Tuning an antibody against ribosomal protein L7ae

The target is 50S ribosomal protein L7ae from Lachnospiraceae, possibly a single domain of it: MRIRKLKSMLGIAAKAGKVESGGFCSENCIKSGKAFLVICAENASDRTKKTFKDMCAFRNVTYREVFDKDTLGHVIGKEERTSVAVKDEKIAAVILSLIDVQ

The starting binder is an antibody Fv with a heavy and a light chain: VH: QVQLLESGAVLARPGTSVKISCKASGFAFTPPGFHWVKQRPGQGLEWIGGNDARDGELMYDPKFQGRVTITADTSTSTVFMELSSLRSEDTAVYYCARAIVLNFAYWGQGTLVTVSS VL: DIQMTQSPSSLSASVGDRVTITCKASQDISKFLSWYQQKPEKAPKSLIYYANILLDGVPSRFSGSGSGTDYTLTISSLQPEDFATYYCLQFGSYPLTFGGGTKVEIK

Structure prediction before any mutation:
């Protein structure tokens, strides 16, 4: 995982208005068909992770667990965040490459 | 489990039309992000058209523009492709595919269309 | 329109060989390229997207690389089940275009 580039790319996506964050807003993004990638914090509760993972599977949305809540919020210019939804397909592909490829 | 189930094989006369269905199951259906792909016997894959996953904009390959119409019925979770003015070179297997993050992640089983010469 | 030139059109290899397949785009496609495997009378199966991201369940002997116009699919140690035809697809701009395919035959 290329951590510096991943943090930078999430920040760029947030500044471009291509990110929703927080439980309620991420959920709405998934249900409306606008989410292409959901990131849940690694230190979120098992119940929260299962909820987002199951919701993403039902909607064919790619799901990952990256960073703790403090880091996930910070990289998008927010306080502590449990989840982030990426609303742009090309940005999602770039972010996935930074998570999944070494 | 995501599945795309296409309609059965078709035998058609030249000059007629065919409408192929692709029924989605195993996920909450949304119309954007479906594409159609042609494969003639013994030949490679050829993109026909689809709707963009982001905004649902319909796009067609220029070779098919004017003869192909892609539609969807959300109430039945089904995508359709209609090909008109059939010719012998339209004899092919037609696949529907679901695009996830710029990738055809799921494919129908294919529908054989045979156009009698 | 972006032309995809895939090579070779066919190859024969032994089990355990390293196999390399290339796709060259007529324009920069910014890694928006995917790879598919198709066995006779079957639908294609997705292997790789964004040039190098392996789908879940795809064996690790498959890998992708490339940027700009030049892209490569590699099978590090060919297995009997890898006998198939392989296609690239560019998703950089409409119309979407496939490479011509590479038939991989086991000796």
């Amino acid at each position: 995982m290329r951590i510096r580039k991943l943090k930078s790319m999430l920040g760029i996506a947030a500044k471009a208005g291509k990110v929703e964050s927080g439980g309620f807003c991420s959920e709405n993004c998934i249900k409306s068909g606008k989410a292409f990638l959901v990131i849940c914090a690694e230190n979120a509760s098992d119940r929260t992770k299962k909820t987002f993972k199951d919701m993403c599977a039902f909607r064919n949305v790619t799901y990952r667990e990256v960073f703790d809540k403090d880091t996930l919020g910070h990289v998008i210019g927010k306080e502590e965040r449990t989840s982030v939804a990426v609303k742009d397909e090309k940005i999602a592909a770039v972010i996935l490459s930074l998570i999944d490829v070494q | 489990q995501v599945q795309l189930l296409e309609s059965g094989a078709v035998l058609a006369r030249p000059g007629t039309s065919v409408k192929i269905s692709c029924k989605a199951s195993g996920f909450a259906f949304t119309p954007p992000g479906f594409h159609w792909v042609k494969q003639r016997p013994g030949q490679g894959l050829e993109w026909i058209g689809g709707n963009d996953a982001r905004d649902g904009e319909l796009m067609y390959d220029p070779k098919f523009q004017g003869r192909v119409t892609i539609t969807a019925d959300t109430s039945t979770s089904t995508v359709f492709m209609e090909l008109s003015s059939l010719r012998s070179e339209d004899t092919a297997v037609y696949y529907c595919a679901r695009a996830i993050v710029l990738n055809f992640a799921y494919w129908g089983q294919g529908t054989l269309v045979t156009v009698s010469s | 329109d972006i032309q995809m030139t895939q090579s070779p059109s066919s190859l024969s290899a032994s089990v355990g060989d390293r196999v390399t397949i290339t796709c060259k785009a007529s324009q920069d496609i910014s890694k928006f390229l995917s790879w598919y495997q198709q066995k006779p009378e079957k639908a294609p199966k997705s292997l790789i997207y964004y040039a190098n991201i392996l789908l879940d369940g795809v064996p690790s002997r498959f890998s992708g690389s490339g940027s700009g116009t030049d892209y490569t699919l590699t099978i590090s140690s060919l297995q009997p089940e890898d006998f198939a035809t392989y296609y690239c697809l560019q998703f950089g701009s409409y119309p979407l275009t496939f490479g011509g395919g590479t038939k991989v035959e086991i000796k």

The site centers on a target helix running from Glu89 to Asp100. Beside it lie Phe36 and Thr62 on strands, and a patch formed by Phe58, Arg59 and Asn60. Antibody residues are labeled heavy or light and numbered sequentially along each chain; all others belong to the target. Every structure and binding effect here comes from a computer prediction, with nothing measured. Each mutant is built on and compared with the baseline, the best design so far.

1. What does heavy Val101→Ser / light Tyr49→Phe / light Asn52→Ser do? Heavy Val101 sits against Ala92, Ala93 and Leu96, with a backbone hydrogen bond to Glu89. Light Tyr49 touches Leu96, and light Asn52 the target's Val101. Predicted affinity is far lower. The mutant has no reliable placement, so its contacts are unknown, but a small polar serine plausibly suits that greasy helix face poorly.

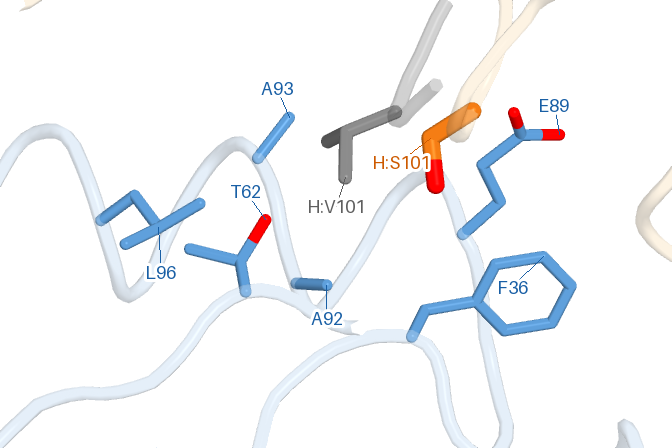
Heavy Val101→Ser overlaid on the baseline pose near Ala92, Ala93 and Leu96, with the old side chain gray, the new one orange and target residues blue. These views use one predicted model apiece and draw its polar contacts as dashes; the text goes by what most predictions agree on, which may be fewer bonds.

2. How about heavy Ala99→Arg / light Ile53→Val / light Gly92→Ser? Heavy Ala99 has no lasting contact, light Ile53 rests on Leu96 and Ser97, and light Gly92 grazes Lys90. The trio is predicted to improve binding and becomes the baseline. Heavy Arg99 forms a salt bridge with Glu89, light Val53 meets Ser97 and Asp100, and light Ser92 makes a backbone hydrogen bond to Lys90. Light Tyr49 also gains a hydrogen bond to Asp100. Pairing the acidic Glu89 is an appealing explanation, though the three mutations share the credit.

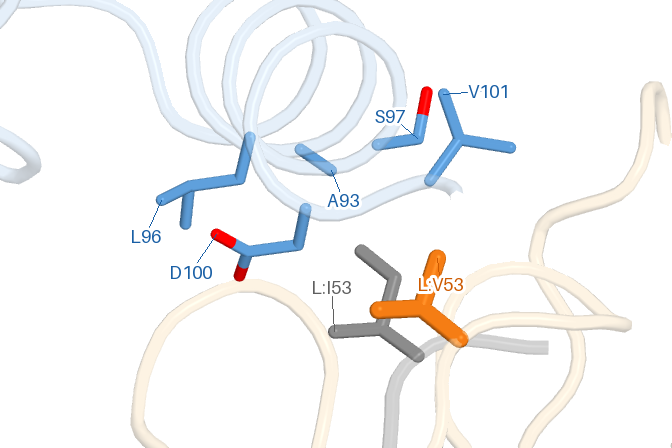
Light Ile53→Val beside Leu96, Ser97 and Asp100.

3. Does heavy Arg98→Tyr / heavy Arg99→Lys / light Ser92→Thr shift anything? Heavy Arg98 brushes Asn60, while the other two hold Glu89 and Lys90. Predicted affinity is about the same, and the baseline stands. Heavy Tyr98 leans on Asn60, and the lysine and threonine preserve the salt bridge and backbone bond. Either positive side chain seems able to serve Glu89.

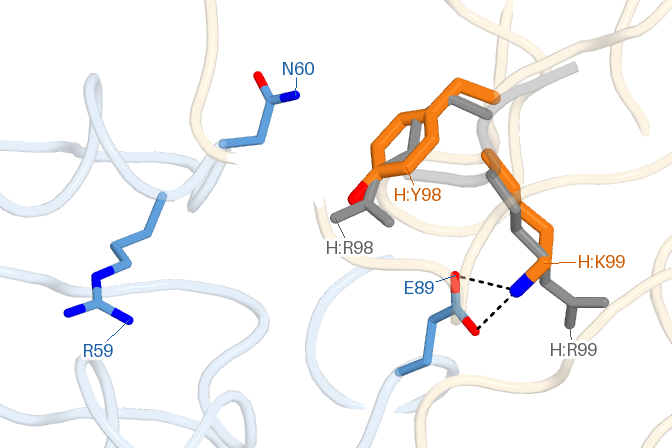
Heavy Arg99→Lys and Arg98→Tyr with Arg59, Asn60 and Glu89.

4. What comes of heavy Ala28→Ile / Ala53→Pro / Ile100→Leu? Ala28 lies against Phe58, their backbones hydrogen-bonded. Heavy Ala53 touches Phe36, and Ile100 skims Asn60, Thr62 and Glu89. This mutant is predicted to impair binding. Heavy Ile28 adds contact with Arg59, Pro53 stays on Phe36, and Leu100 settles on Asn60. Elsewhere, heavy Leu102 loses Ala93 and heavy Asp52 approaches the like-charged Glu89. Those shifts may cost something, but no single cause stands out.

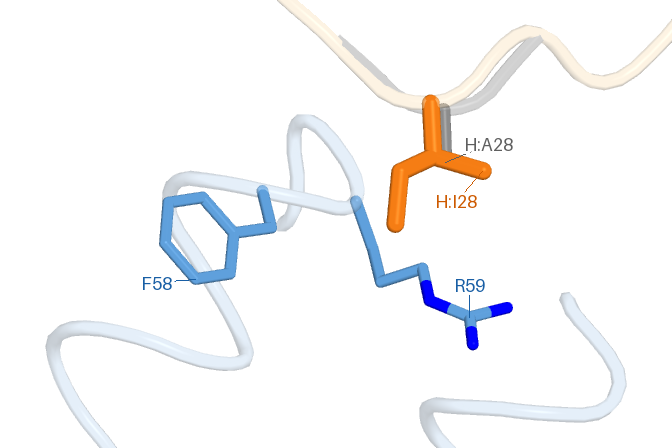
Heavy Ala28→Ile next to Phe58 and Arg59.

5. How does the helix take heavy Val101→Ile / light Tyr49→Phe? Both original residues touch Leu96; the valine also covers Ala92 and Ala93, and the tyrosine bonds to Asp100. Predicted binding is essentially unchanged. Heavy Ile101 keeps both alanines and reaches Phe36 and Thr62, giving up Leu96 and its backbone bond to Glu89. Light Phe49 keeps Leu96 but lacks the hydroxyl for Asp100. New packing may offset the lost bonds, or those bonds may matter little.

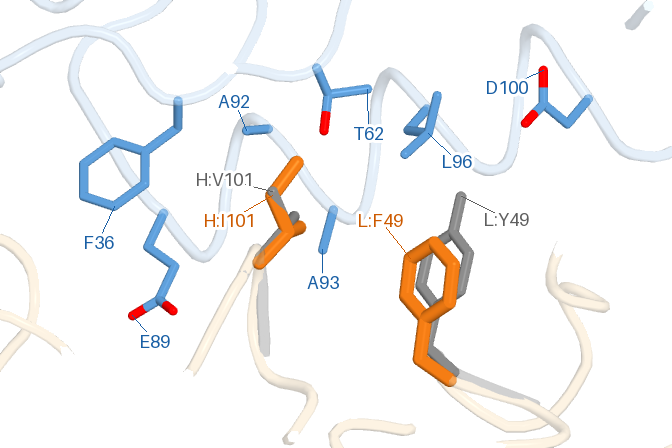
Heavy Val101→Ile and light Tyr49→Phe among Phe36, Ala92, Ala93, Leu96 and Asp100.

6. And heavy Ala28→Glu / heavy Ile100→Leu / light Tyr49→Trp? The originals hold Phe58, brush the Asn60 area, and engage Leu96 and Asp100, respectively. Predicted affinity is lower. Heavy Glu28 retains Phe58, heavy Leu100 meets Asn60, and light Trp49 spreads over Ala93, Leu96 and Ser97 without bonding to Asp100. As in mutant 4, a larger residue 28 accompanies Leu100, so either could be responsible, as could the bulky tryptophan.

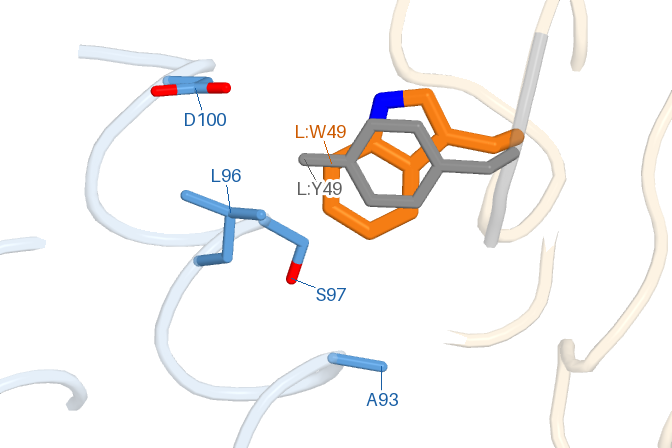
Light Tyr49→Trp by Ala93, Leu96, Ser97 and Asp100.

7. What follows from heavy Arg98→Trp / heavy Leu102→Arg / light Tyr50→Leu? Heavy Arg98 grazes Asn60, and light Tyr50 covers Val94 and Ser97. Heavy Leu102 nestles against Glu89, Lys90 and Ala93, with a backbone bond to Glu89. The combination is predicted to impair binding severely, and no dependable complex emerges. One possible reason is that arginine replaces snug hydrophobic packing with a positive charge beside Lys90.

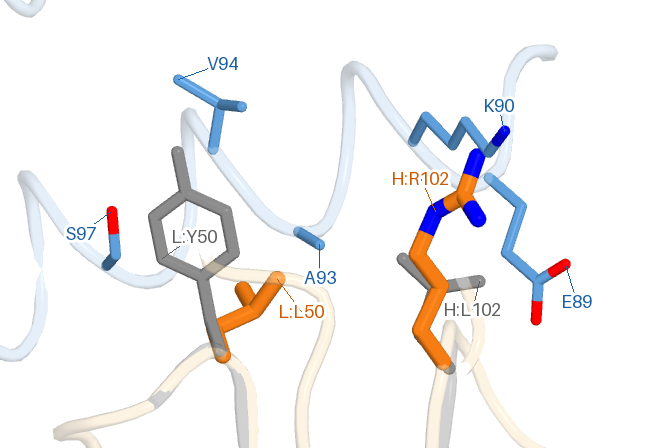
Heavy Leu102→Arg and light Tyr50→Leu overlaid on the baseline pose near Glu89, Lys90, Ala93, Val94 and Ser97.

8. Where does heavy Phe27→Trp / heavy Arg54→Thr / light Phe32→Leu lead? The phenylalanines rest on Asn60 and Lys90, respectively, while heavy Arg54 only just reaches Phe36. Predicted affinity drops. Each replacement keeps its partner, but light Ser92 loses its backbone bond to Lys90. Perhaps a flat ring supports that lysine's long side chain better than leucine does.

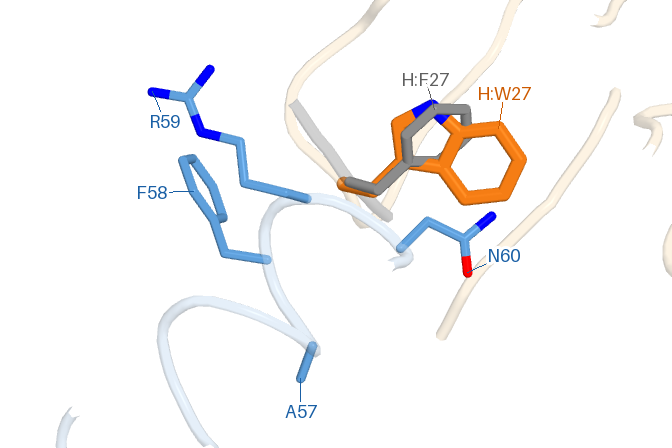
Heavy Phe27→Trp alongside Phe58, Arg59 and Asn60.

9. Does heavy Thr30→Val / Pro32→Lys / Val101→Thr matter? The first two have no regular target contact, while heavy Val101 sits on the helix. Predicted binding holds about level. Heavy Val30 stays clear, and Lys32 hydrogen-bonds to the backbone of Gly33. Heavy Thr101 keeps Ala92 and Ala93 but loses Leu96 and the Glu89 bond. Threonine is branched like valine, which may make it a passable substitute here.

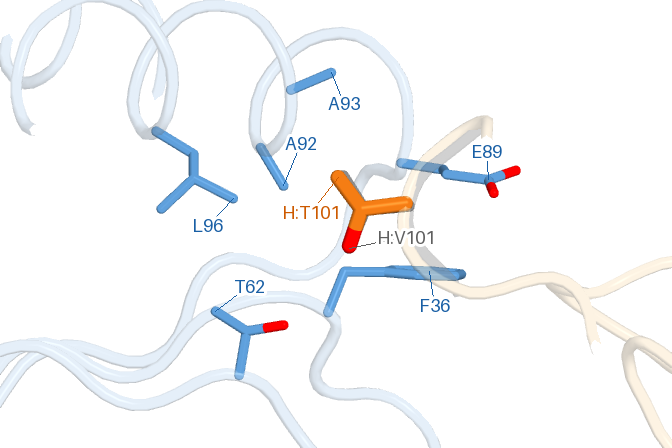
Heavy Val101→Thr near Glu89, Ala92, Ala93 and Leu96.

10. What about heavy Pro31→Ala / light Tyr50→Gln? The proline has no consistent partner, and the tyrosine lies over Val94 and Ser97. Predicted affinity is higher, so both mutations carry forward. Heavy Ala31 just brushes Gly33, light Gln50 meets Ala93 and Ser97, and light Phe32 picks up Val94. The slimmer glutamine may let its neighbor settle against the helix, though losing the proline could also help.

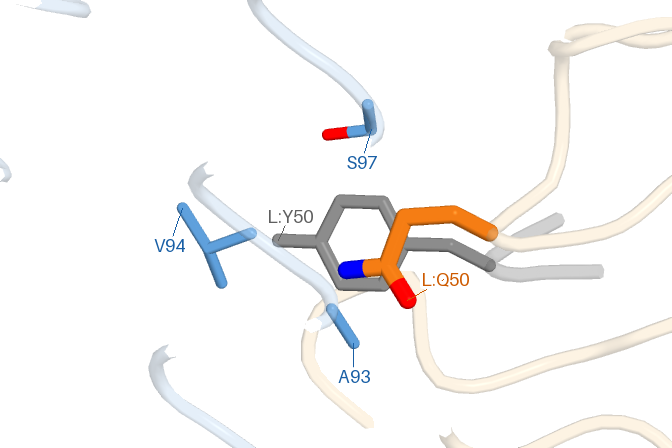
Light Tyr50→Gln with Ala93, Val94 and Ser97.

11. How does heavy Arg54→Tyr / heavy Ile100→His / light Val53→His fare? Heavy Arg54 skims Phe36, heavy Ile100 skims Asn60 and Thr62, and light Val53 rests on Ser97 and Asp100. Predicted affinity falls sharply. Yet heavy Tyr54 reaches Lys34, Phe36 and Lys87, heavy His100 hydrogen-bonds to Thr62 and the Phe36 backbone, and light His53 bonds to the backbones of Ser97 and Asp100. These contacts do not explain the decline, although burying polar groups can cost more than their bonds repay.

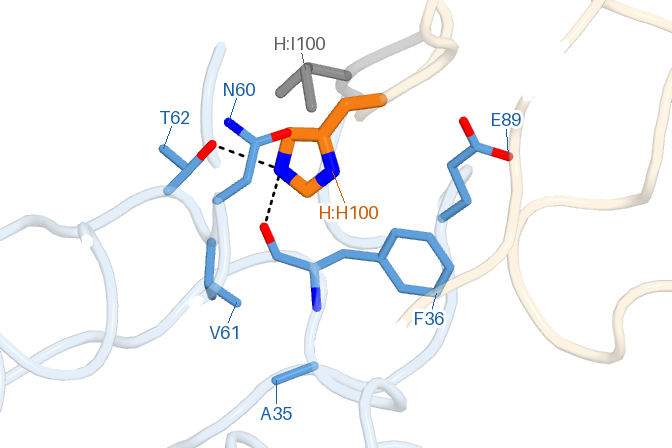
Heavy Ile100→His among Phe36, Asn60 and Thr62.

12. What happens with heavy Arg98→Ser / light Phe32→Glu / light Val53→Asn? The arginine grazes Asn60, the phenylalanine covers Lys90 and Val94, and the valine meets Ser97 and Asp100. These are predicted to impair binding greatly. Heavy Ser98 still grazes Asn60. Light Glu32 gains a salt bridge to Lys90 but loses Val94, while light Asn53 bonds to the Ser97 backbone and leaves Asp100. Nonpolar packing may be worth more here than the polar links replacing it.

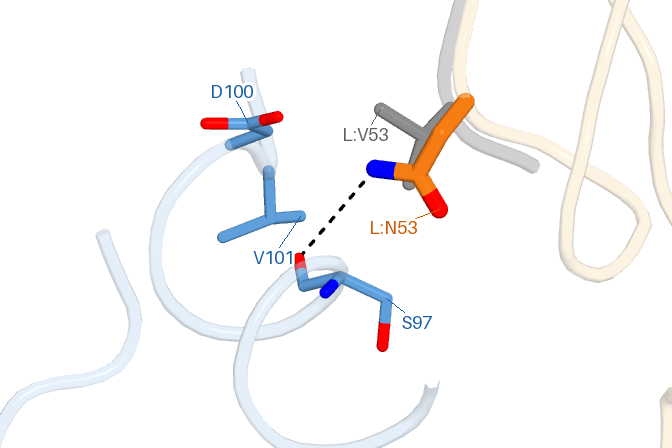
Light Val53→Asn by Ser97, Asp100 and the target's Val101.

13. What is the effect of heavy Arg98→Lys / heavy Val101→Thr / light Tyr49→Phe? The arginine brushes Asn60, the valine covers Ala92, Ala93 and Leu96, and the tyrosine engages Leu96 and Asp100. Predicted affinity is much lower. Heavy Lys98 still brushes Asn60, heavy Thr101 exchanges Leu96 for hydrogen bonds to Phe36 and Glu89, and light Phe49 loses Asp100. The last two mutations each appeared in a neutral mutant of an earlier baseline, so suspicion falls on the lysine or on the combination.

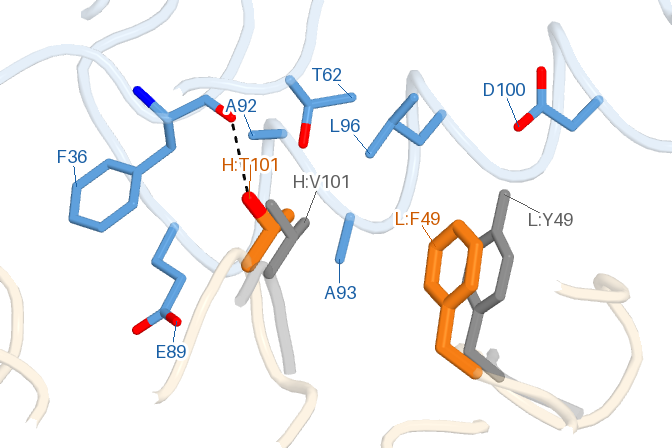
Heavy Val101→Thr and light Tyr49→Phe around Phe36, Glu89, Leu96 and Asp100.

14. How does the target respond to heavy Arg99→Glu / light Val53→Gly? The arginine pairs with Glu89, and the valine lies against Ser97 and Asp100. The pair is predicted to impair binding drastically, leaving no trustworthy pose. Glutamate probably repels Glu89, and glycine has no side chain to offer the helix.

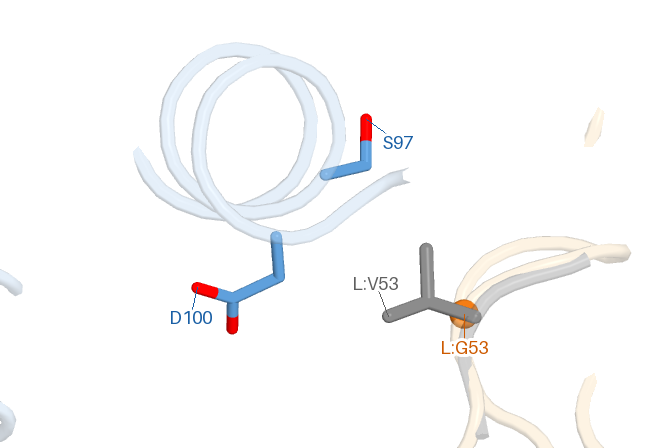
Light Val53→Gly overlaid on the baseline pose beside Ser97 and Asp100.

15. What does heavy Pro32→Lys / Ala53→Pro / Arg54→Gln bring? Pro32 has no stable contact, Ala53 touches Phe36, and Arg54 hardly reaches it. This mutant is predicted to improve binding and becomes the baseline. Heavy Lys32 finds no steady partner, and Pro53 stays on Phe36. Heavy Gln54 lies against Phe36 and hydrogen-bonds to the backbones of Lys87 and Glu89, while heavy Arg98 gains a bond to Asn60. Glutamine's amide looks well matched to this spot, though it was never tested alone.

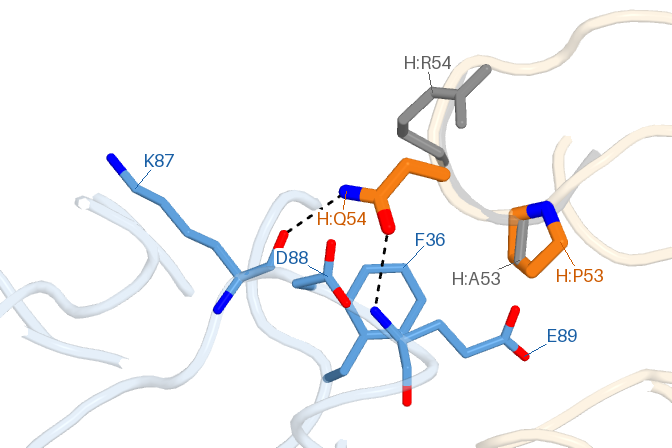
Heavy Arg54→Gln and Ala53→Pro near Phe36, Lys87, Asp88 and Glu89.

The best design combines mutants 2, 10 and 15, with a confidently modelled interface and far higher predicted affinity than the start: VH: QVQLLESGAVLARPGTSVKISCKASGFAFTAKGFHWVKQRPGQGLEWIGGNDPQDGELMYDPKFQGRVTITADTSTSTVFMELSSLRSEDTAVYYCARRIVLNFAYWGQGTLVTVSS VL: DIQMTQSPSSLSASVGDRVTITCKASQDISKFLSWYQQKPEKAPKSLIYQANVLLDGVPSRFSGSGSGTDYTLTISSLQPEDFATYYCLQFSSYPLTFGGGTKVEIK

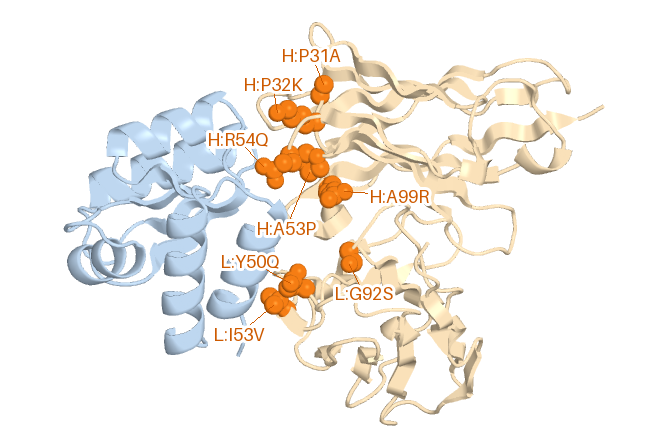
The final complex, with the target pale blue, the binder pale orange and side chains that differ from the start as orange spheres.

So what does this target want? The predictions favor a positive side chain at heavy 99 for Glu89, and hydrophobic heavy Val101 and Leu102 against the helix from Glu89 to Leu96. The light chain covers more of that helix with a Phe32 ring on Lys90 and Val94, Tyr49 on Leu96 and Asp100, a slim Gln50, a compact Val53, and the Ser92 backbone bonded to Lys90. Around the edge, they favor heavy Pro53 and Gln54 at Phe36, a small heavy Ala28 at Phe58, and heavy Phe27 and Arg98 at Asn60.

They lean against an acid at heavy 99, serine at heavy 101, arginine at heavy 102, replacing heavy Ile100 or light Phe32, and polar residues or glycine at light 53. Since mutations always came in groups, these preferences are inferred. Extra hydrogen bonds and salt bridges alone do not assure higher predicted affinity.